The target is the carrier domain of probable polyketide synthase 17 from Dictyostelium discoideum.

Target sequence: GDSGSTQAKVISTISELLSIHPSKLNLDTRLKDYGIDSLLTVQLKNWIDKEFTKNLFTHLQLSSSSINSIIQRISSKS

Starting antibody Fv, numbered sequentially along each chain: VH: QVQLVQSGAEVKKPGSSVKVSCKASGYSFTFSFISWVRQAPGQGLEYLGIILLLTDYTNYNEKFKGRVTITADKSTSTAYMELSSLRSEDTAVYYCARLVSGSGFRRYYAEVWGQGTMVTVSS VL: DVVMTQSPLSLPVTLGQPASISCRSSQSLDDGFGYDDLYWFQQRPGQSPRRLIYKASNRDSGVPDRFSGSGSGTDFTLKISRVEAEDVGVYYCMQLQDLVRTFGQGTKLEIK

Predicted starting complex, target first:
Amino acid sequence: GDSGSTQAKVISTISELLSIHPSKLNLDTRLKDYGIDSLLTVQLKNWIDKEFTKNLFTHLQLSSSSINSIIQRISSKS
Amino acid sequence: QVQLVQSGAEVKKPGSSVKVSCKASGYSFTFSFISWVRQAPGQGLEYLGIILLLTDYTNYNEKFKGRVTITADKSTSTAYMELSSLRSEDTAVYYCARLVSGSGFRRYYAEVWGQGTMVTVSS
Amino acid sequence: DVVMTQSPLSLPVTLGQPASISCRSSQSLDDGFGYDDLYWFQQRPGQSPRRLIYKASNRDSGVPDRFSGSGSGTDFTLKISRVEAEDVGVYYCMQLQDLVRTFGQGTKLEIK
């Protein structure tokens, strides 16, 4: 696998979904603390399921996750 | 500025199909939701379906039971709604509506509607 | 399927007086993220719908502060503190759970 590619993909997608420049993202902040809601969570889960592993996260798990924890979980399952 | 411009009015015969386009301008097309909603003359608003542009995931109103297909062309920033097996009760104005995530700290979603496309189904 | 019920369906109002529109959902609209997925729209004659309120109580940009939304769970209200001539039109509540847009029947607001 390519963990750098996974990291780049996840950061880029979350940056776009949240409309926050990657340089302003704290990778250890929970997505819910950036104000993620049901609409963005559905889109993010749908993207992870398609791009990586289906049903790796529930919607609630995603909102409570940080970018780093998302990357870690994706990488451990690949 | 985000704008949605829809294709022009159509007159169709029963049993045919119509494909309405919805061209988006402005912010990133890929990270938005495009919904289709119709309104028969003198009636309320009725949901047809939605497409999530990041993955092309679609969800449709069961009332239409496979008669509606929503697609998108990311290279032209255009969404399409096709309704097949047309009936006279499909006569309506068809709207596309776009939700775009707002920037920054606050979760503000811009919602933009197209101007509407009149589809008339008559024999 | 979620059913959205508005009342009243016809609302004649004297200019300058308050107006209130109720919307009831057949199931809770609590999204589990601290918000209710309830939205209010205005459709002026001959125009596309315009969103006024998002997530039950938040005014959209450019919406006058005489418009306010309230409520939670299954019961929601749109209020106009002082109706102006430009407020004539049909008002719809809408829910957005699971990406499905379900509209109420609409409330036609008229100046009497």

All structures and effects described here are a structural model's predictions, plausible but untested by experiment.

The first candidate changes heavy-chain Gly104 to Ala and light-chain Gly32 to Tyr. Gly104 grazes target Leu18 and Ser19, and Gly32 grazes target Leu60. The pair is predicted to be tolerated, without benefit. Ala104 rests on Leu18, while Tyr32 finds no lasting partner. Only improvements are carried forward, so the starting design remains the parent sequence.

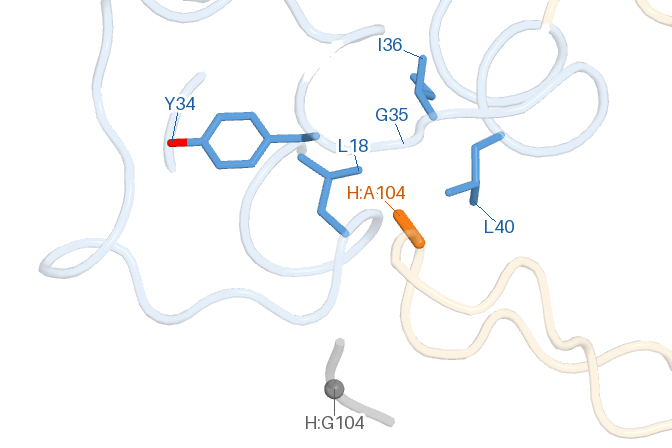
Heavy-chain Gly104 to Ala near target Leu18 and Tyr34, with the old binder overlaid on the new pose (old residue gray, new orange, target blue). Each close-up shows one of several predicted models, with close polar atoms joined by dashes; a bond that most other predictions lack is treated as absent in the text.

Next come heavy-chain Thr55 to Ile and Ser101 to Gly. Thr55, in CDR-H2, lies against target Asn46, Trp47 and Lys50, its backbone hydrogen-bonding to the lysine; Ser101 brushes target Leu17, Ser19 and Leu40. These mutations are predicted to be severely damaging, and the antibody can no longer be placed reliably. Isoleucine may suit the partly polar patch poorly, or glycine may loosen CDR-H3.

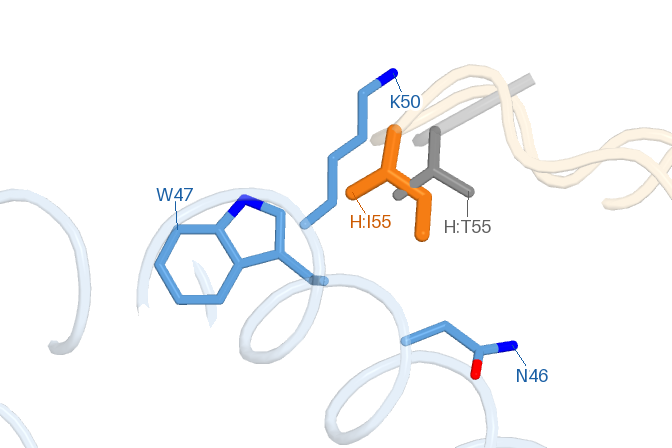
Heavy-chain Thr55 to Ile beside target Asn46, Trp47 and Lys50.

The third candidate pairs heavy-chain Tyr109 to Ile with light-chain Phe33 to Lys. Tyr109 hydrogen-bonds to target Asp37 and leans on Leu39 and Leu40, while Phe33 covers target Asp37, Ser38, Thr41 and Ser63. This candidate is predicted to bind far more weakly. No dependable binding arrangement emerges. Lost aromatic packing is a plausible cause, though the two mutations cannot be separated here.

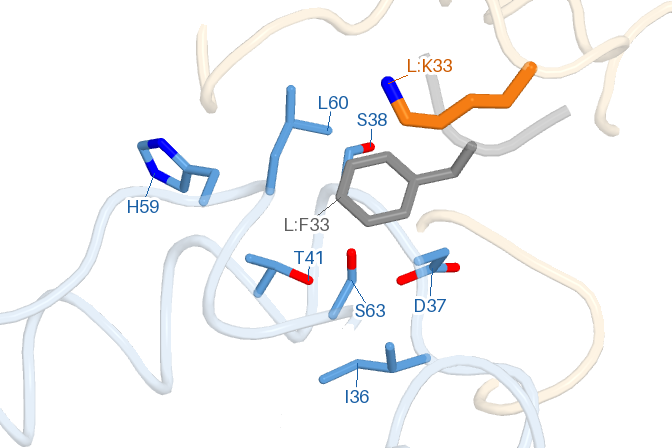
Light-chain Phe33 to Lys, overlaid on the earlier pose, near target Asp37, Ser38, Thr41 and Ser63.

Another candidate combines heavy-chain Tyr109 to Arg with heavy-chain Ser103 to Thr, replacing the ring beside target Asp37 and a serine that skims target Ser19. The predicted effect is neutral. Thr103 still skims Ser19, and Arg109 holds no stable contact. The tyrosine thus seems dispensable, which turns suspicion for the previous loss toward light-chain Phe33 to Lys.

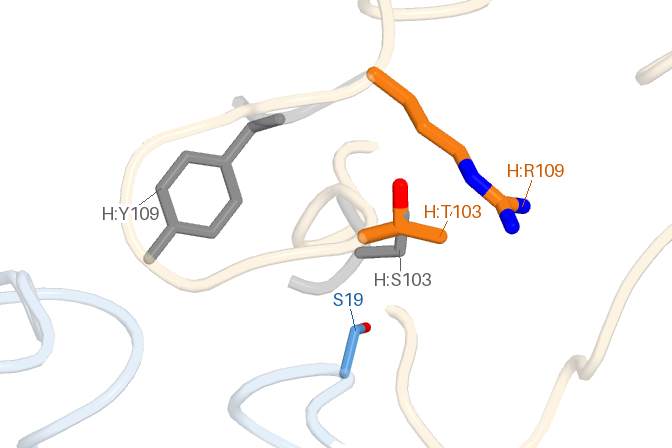
Heavy-chain Tyr109 to Arg and Ser103 to Thr with target Ser19, the old binder overlaid on the new pose.

Now consider heavy-chain Gly102 to Glu with light-chain Tyr39 to Arg. The old residues only just reach target Ser19 and Leu39, respectively. Binding is predicted to stay about the same. Glu102 has no settled contact and Arg39 remains marginal to Leu39, so both charges probably sit too far out to matter.

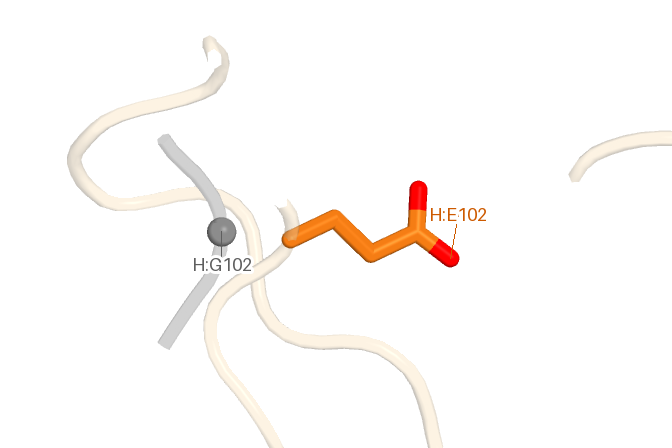
Heavy-chain Gly102 to Glu, the old binder overlaid on the new pose, with no target residue near enough to draw.

The sixth candidate takes heavy-chain Phe31 to His and Ser103 to Tyr. Phe31, in CDR-H1, presses against target Glu16 and Leu17, and Ser103 lies at the edge of target Ser19. Together the mutations are predicted to be tolerated. His31 only grazes Glu16, Tyr103 engages nothing consistently, and heavy-chain Leu54 trades target Trp47 for Leu17, perhaps offsetting the lost packing.

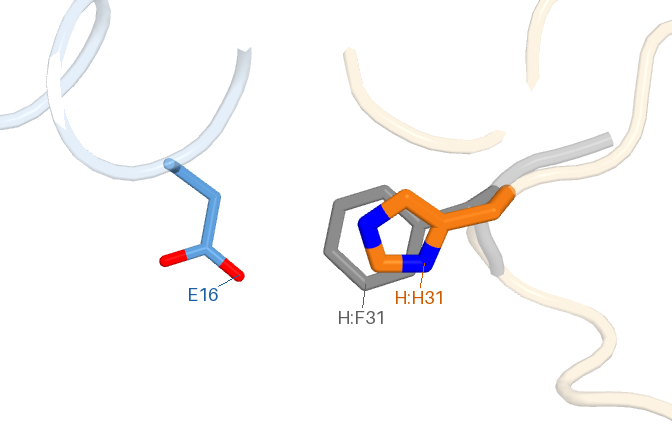
Heavy-chain Phe31 to His near target Glu16, the old binder overlaid on the new pose.

Heavy-chain Tyr57 to Arg comes next, with heavy-chain Tyr109 to Lys. Tyr57 rests on target Asn46, and Tyr109 on target Asp37, Leu39 and Leu40. Little change in binding is predicted. Arg57 keeps the Asn46 contact and adds a hydrogen bond to it. Lys109 disengages, but light-chain Tyr35 settles against target Asp37, so gains and losses may cancel.

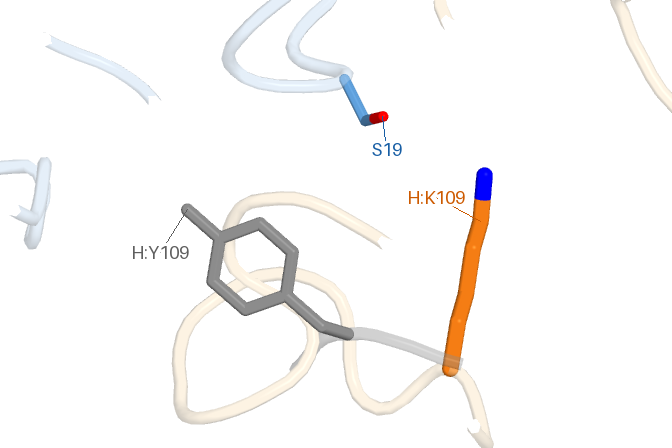
Heavy-chain Tyr109 to Lys with target Ser19, the old binder overlaid on the new pose.

Within CDR-H3, the eighth candidate changes heavy-chain Gly102 to His and Arg107 to Trp. Gly102 brushes target Ser19, and Arg107 lies against target Gly35. The combination is predicted to neither stabilize nor destabilize the complex. His102 finds no regular partner and Trp107 merely skims target Asp37, suggesting that the added rings bury little surface.

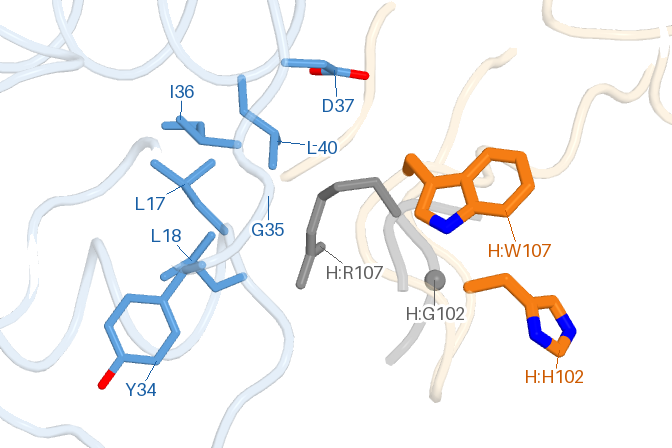
Heavy-chain Arg107 to Trp and Gly102 to His near target Tyr34, Gly35 and Asp37.

Heavy-chain Ser103 to Ala and light-chain Tyr39 to Gly trim residues in faint contact with target Ser19 and Leu39, respectively. This candidate is predicted to bind about as tightly as the parent sequence. Both contacts fade and the antibody shifts. Heavy-chain Ile50, Leu52 and Leu53 engage target Leu39, Val42 and Gln43, apparently balancing losses that include the hydrogen bond from heavy-chain Thr55 to target Lys50.

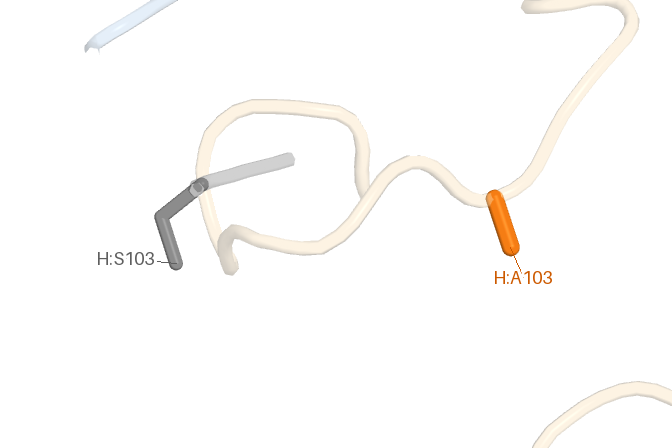
Heavy-chain Ser103 to Ala, the old binder overlaid on the new pose, with no target residue within drawing range.

The tenth candidate carries heavy-chain Phe33 to Thr and Leu54 to Trp. This Phe33 sits on target Leu39 and Gln43, and Leu54 on target Gln43 and Trp47. The pair is predicted to impair binding, and the antibody's placement becomes uncertain. Threonine may leave a gap against the target helix, or tryptophan may crowd it.

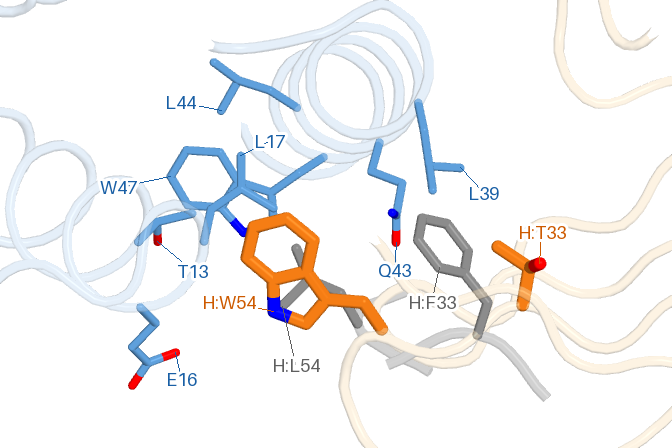
Heavy-chain Leu54 to Trp and Phe33 to Thr near target Leu39, Gln43 and Trp47.

Next are heavy-chain Phe31 to Tyr and Gly104 to Lys. Phe31 contacts target Glu16 and Leu17, while Gly104 hardly reaches target Leu18 and Ser19. The mutations are predicted to be advantageous, and both enter the parent sequence. Tyr31 preserves the ring's contacts. Lys104 lies along target Tyr34 and Gly35, with a backbone-to-backbone hydrogen bond to Tyr34, and heavy-chain Ser101 and Phe105 now meet target Leu39 and Ile20. A better-seated CDR-H3 may explain the gain, although neither mutation is tested alone.

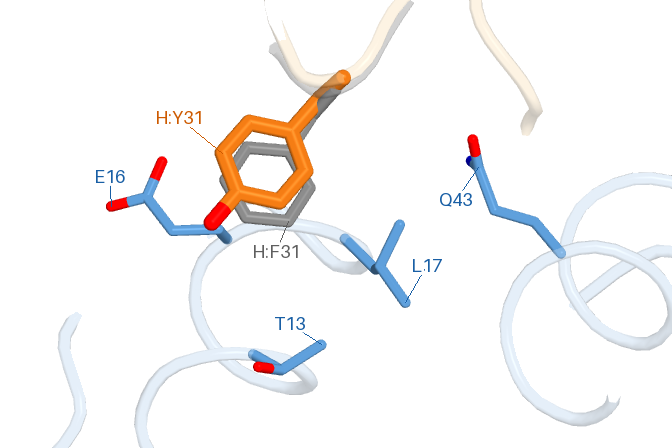
Heavy-chain Phe31 to Tyr among target Thr13, Glu16, Leu17 and Gln43.

On this background come heavy-chain Thr55 to Ser and Gly102 to Ser. Thr55 still touches target Asn46, Trp47 and Lys50, while Gly102 now grazes target Gly35 through Asp37, and Leu40. The candidate is predicted to bind more tightly and becomes the parent sequence. The antibody shifts, leaving Ser55 on Asn46 alone and Ser102 skimming target Ser19. Heavy-chain Asp56 forms a salt bridge with Lys50, and heavy-chain Tyr109 regains its hydrogen bond to target Asp37. These gains may outweigh the approach of heavy-chain Lys74 to the like-charged Lys50 and some lost packing, including that of heavy-chain Lys104 on target Tyr34.

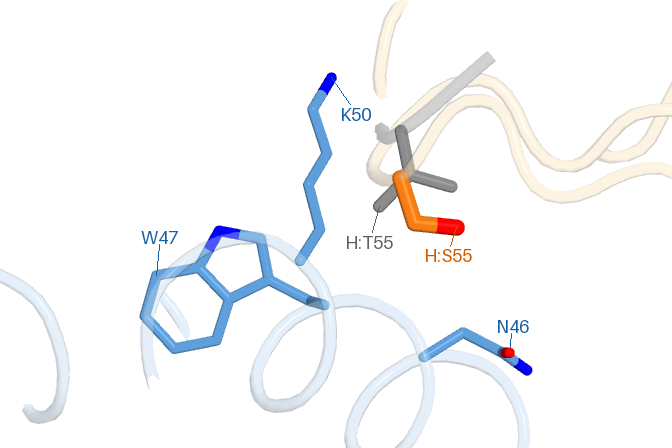
Heavy-chain Thr55 to Ser beside target Asn46, Trp47 and Lys50.

The thirteenth candidate changes heavy-chain Phe33 to Tyr and Leu52 to Tyr. Phe33 rests on target Leu39 and Gln43, and Leu52 lightly touches target Val42, Gln43 and Asn46. This pair is predicted to destabilize the complex greatly. With no trustworthy arrangement to inspect, one can only infer that some of the added bulk does not fit against the helix.

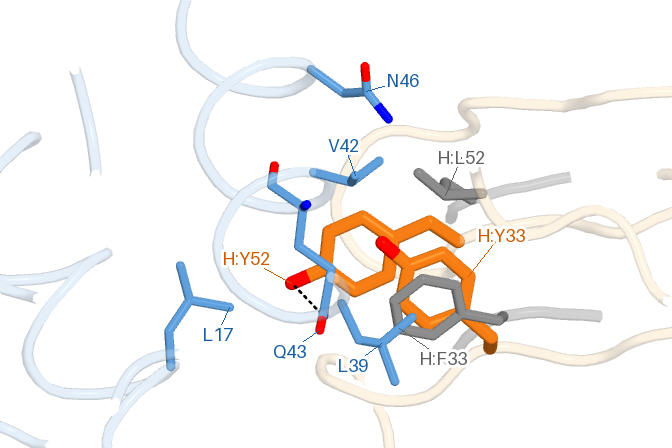
Heavy-chain Phe33 to Tyr and Leu52 to Tyr near target Leu39, Val42, Gln43 and Asn46.

Heavy-chain Tyr31 to Asn and Leu54 to Trp follow. Tyr31 covers target Glu16 and Leu17, and Leu54 covers target Gln43 and Trp47. The mutations are predicted to impair binding severely. Asn31 loses its hold, while Trp54 keeps the leucine's partners, extends to target Thr13 and Leu17, and hydrogen-bonds to Glu16. However, heavy-chain Ser55 leaves target Asn46 and the salt bridge to target Lys50 breaks. Tryptophan may win contacts by displacing its own loop, consistent with its earlier showing, though losing Tyr31 could also contribute.

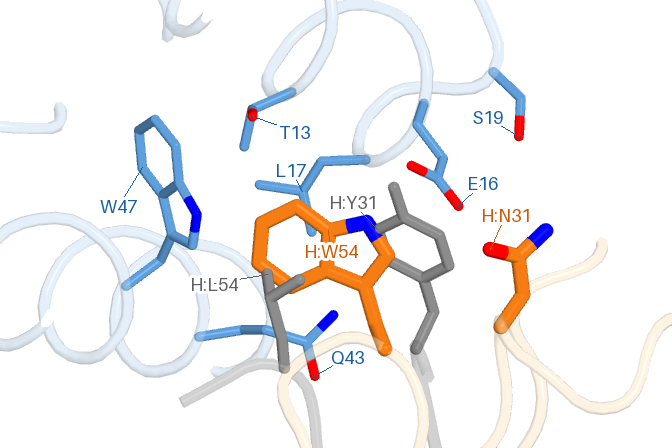
Heavy-chain Leu54 to Trp and Tyr31 to Asn near target Glu16, Leu17, Gln43 and Trp47.

The fifteenth candidate joins heavy-chain Phe33 to Tyr with light-chain Asp37 to Met. Phe33 lies on target Leu39 and Gln43, and the aspartate by now only grazes target Ser38. The pair is predicted to improve binding and is kept. Tyr33 retains the packing and hydrogen-bonds to the backbone of Leu39, while Met37 gives that leucine a nonpolar neighbour. Light-chain Asp31 gains a hydrogen bond to Ser38, and light-chain Tyr35 meets target Asp37. Either mutation could drive the gain. Since Tyr33 fits here, heavy-chain Leu52 to Tyr becomes the likelier cause of the thirteenth candidate's loss.

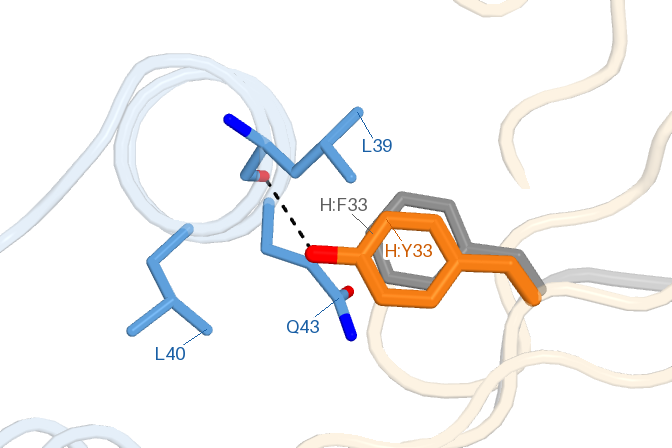
Heavy-chain Phe33 to Tyr beside target Leu39, Leu40 and Gln43.

This candidate is the best overall, with a confidently modelled interface, and is predicted to bind far more tightly than the starting design. It carries heavy-chain Phe31 to Tyr, Phe33 to Tyr, Thr55 to Ser, Gly102 to Ser and Gly104 to Lys, plus light-chain Asp37 to Met.

Final sequence: VH: QVQLVQSGAEVKKPGSSVKVSCKASGYSFTYSYISWVRQAPGQGLEYLGIILLLSDYTNYNEKFKGRVTITADKSTSTAYMELSSLRSEDTAVYYCARLVSSSKFRRYYAEVWGQGTMVTVSS VL: DVVMTQSPLSLPVTLGQPASISCRSSQSLDDGFGYDMLYWFQQRPGQSPRRLIYKASNRDSGVPDRFSGSGSGTDFTLKISRVEAEDVGVYYCMQLQDLVRTFGQGTKLEIK

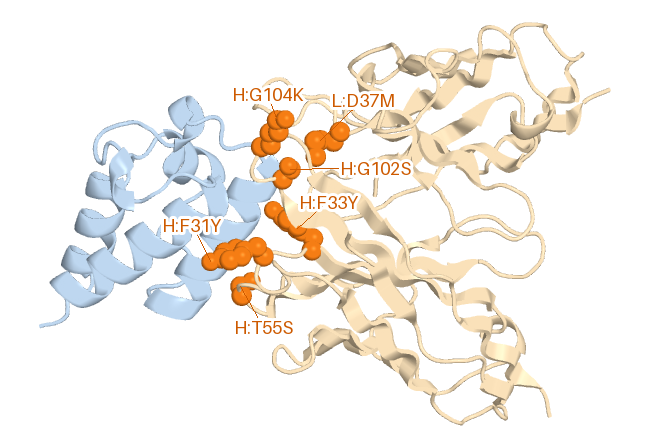
The final complex, with the target pale blue, the antibody pale orange and the mutated side chains as orange spheres.

The predictions favor surrounding target Leu39 with aromatic and nonpolar side chains: heavy-chain Tyr33 and Tyr109, and light-chain Met37 and Leu96, although Tyr109 appears replaceable by Arg or Lys. They also favor rings at light-chain 33, over target Ser38 and Thr41, and at heavy-chain 31, over target Glu16 and Leu17. Along the helix bearing target Gln43, Asn46 and Trp47, modest size is preferred, with leucines at heavy-chain 52 and 54 and a small polar residue at 55. Polar partners complete the site: heavy-chain Asp56 for target Lys50, light-chain Lys55 for target Asp37, and light-chain Asp31 for target Ser38.

The predictions argue against large aromatics at heavy-chain 52 or 54, isoleucine at heavy-chain 55, and removing the ring at position 33 of either chain. Because the mutations all come in pairs, each of these single-position preferences remains an inference.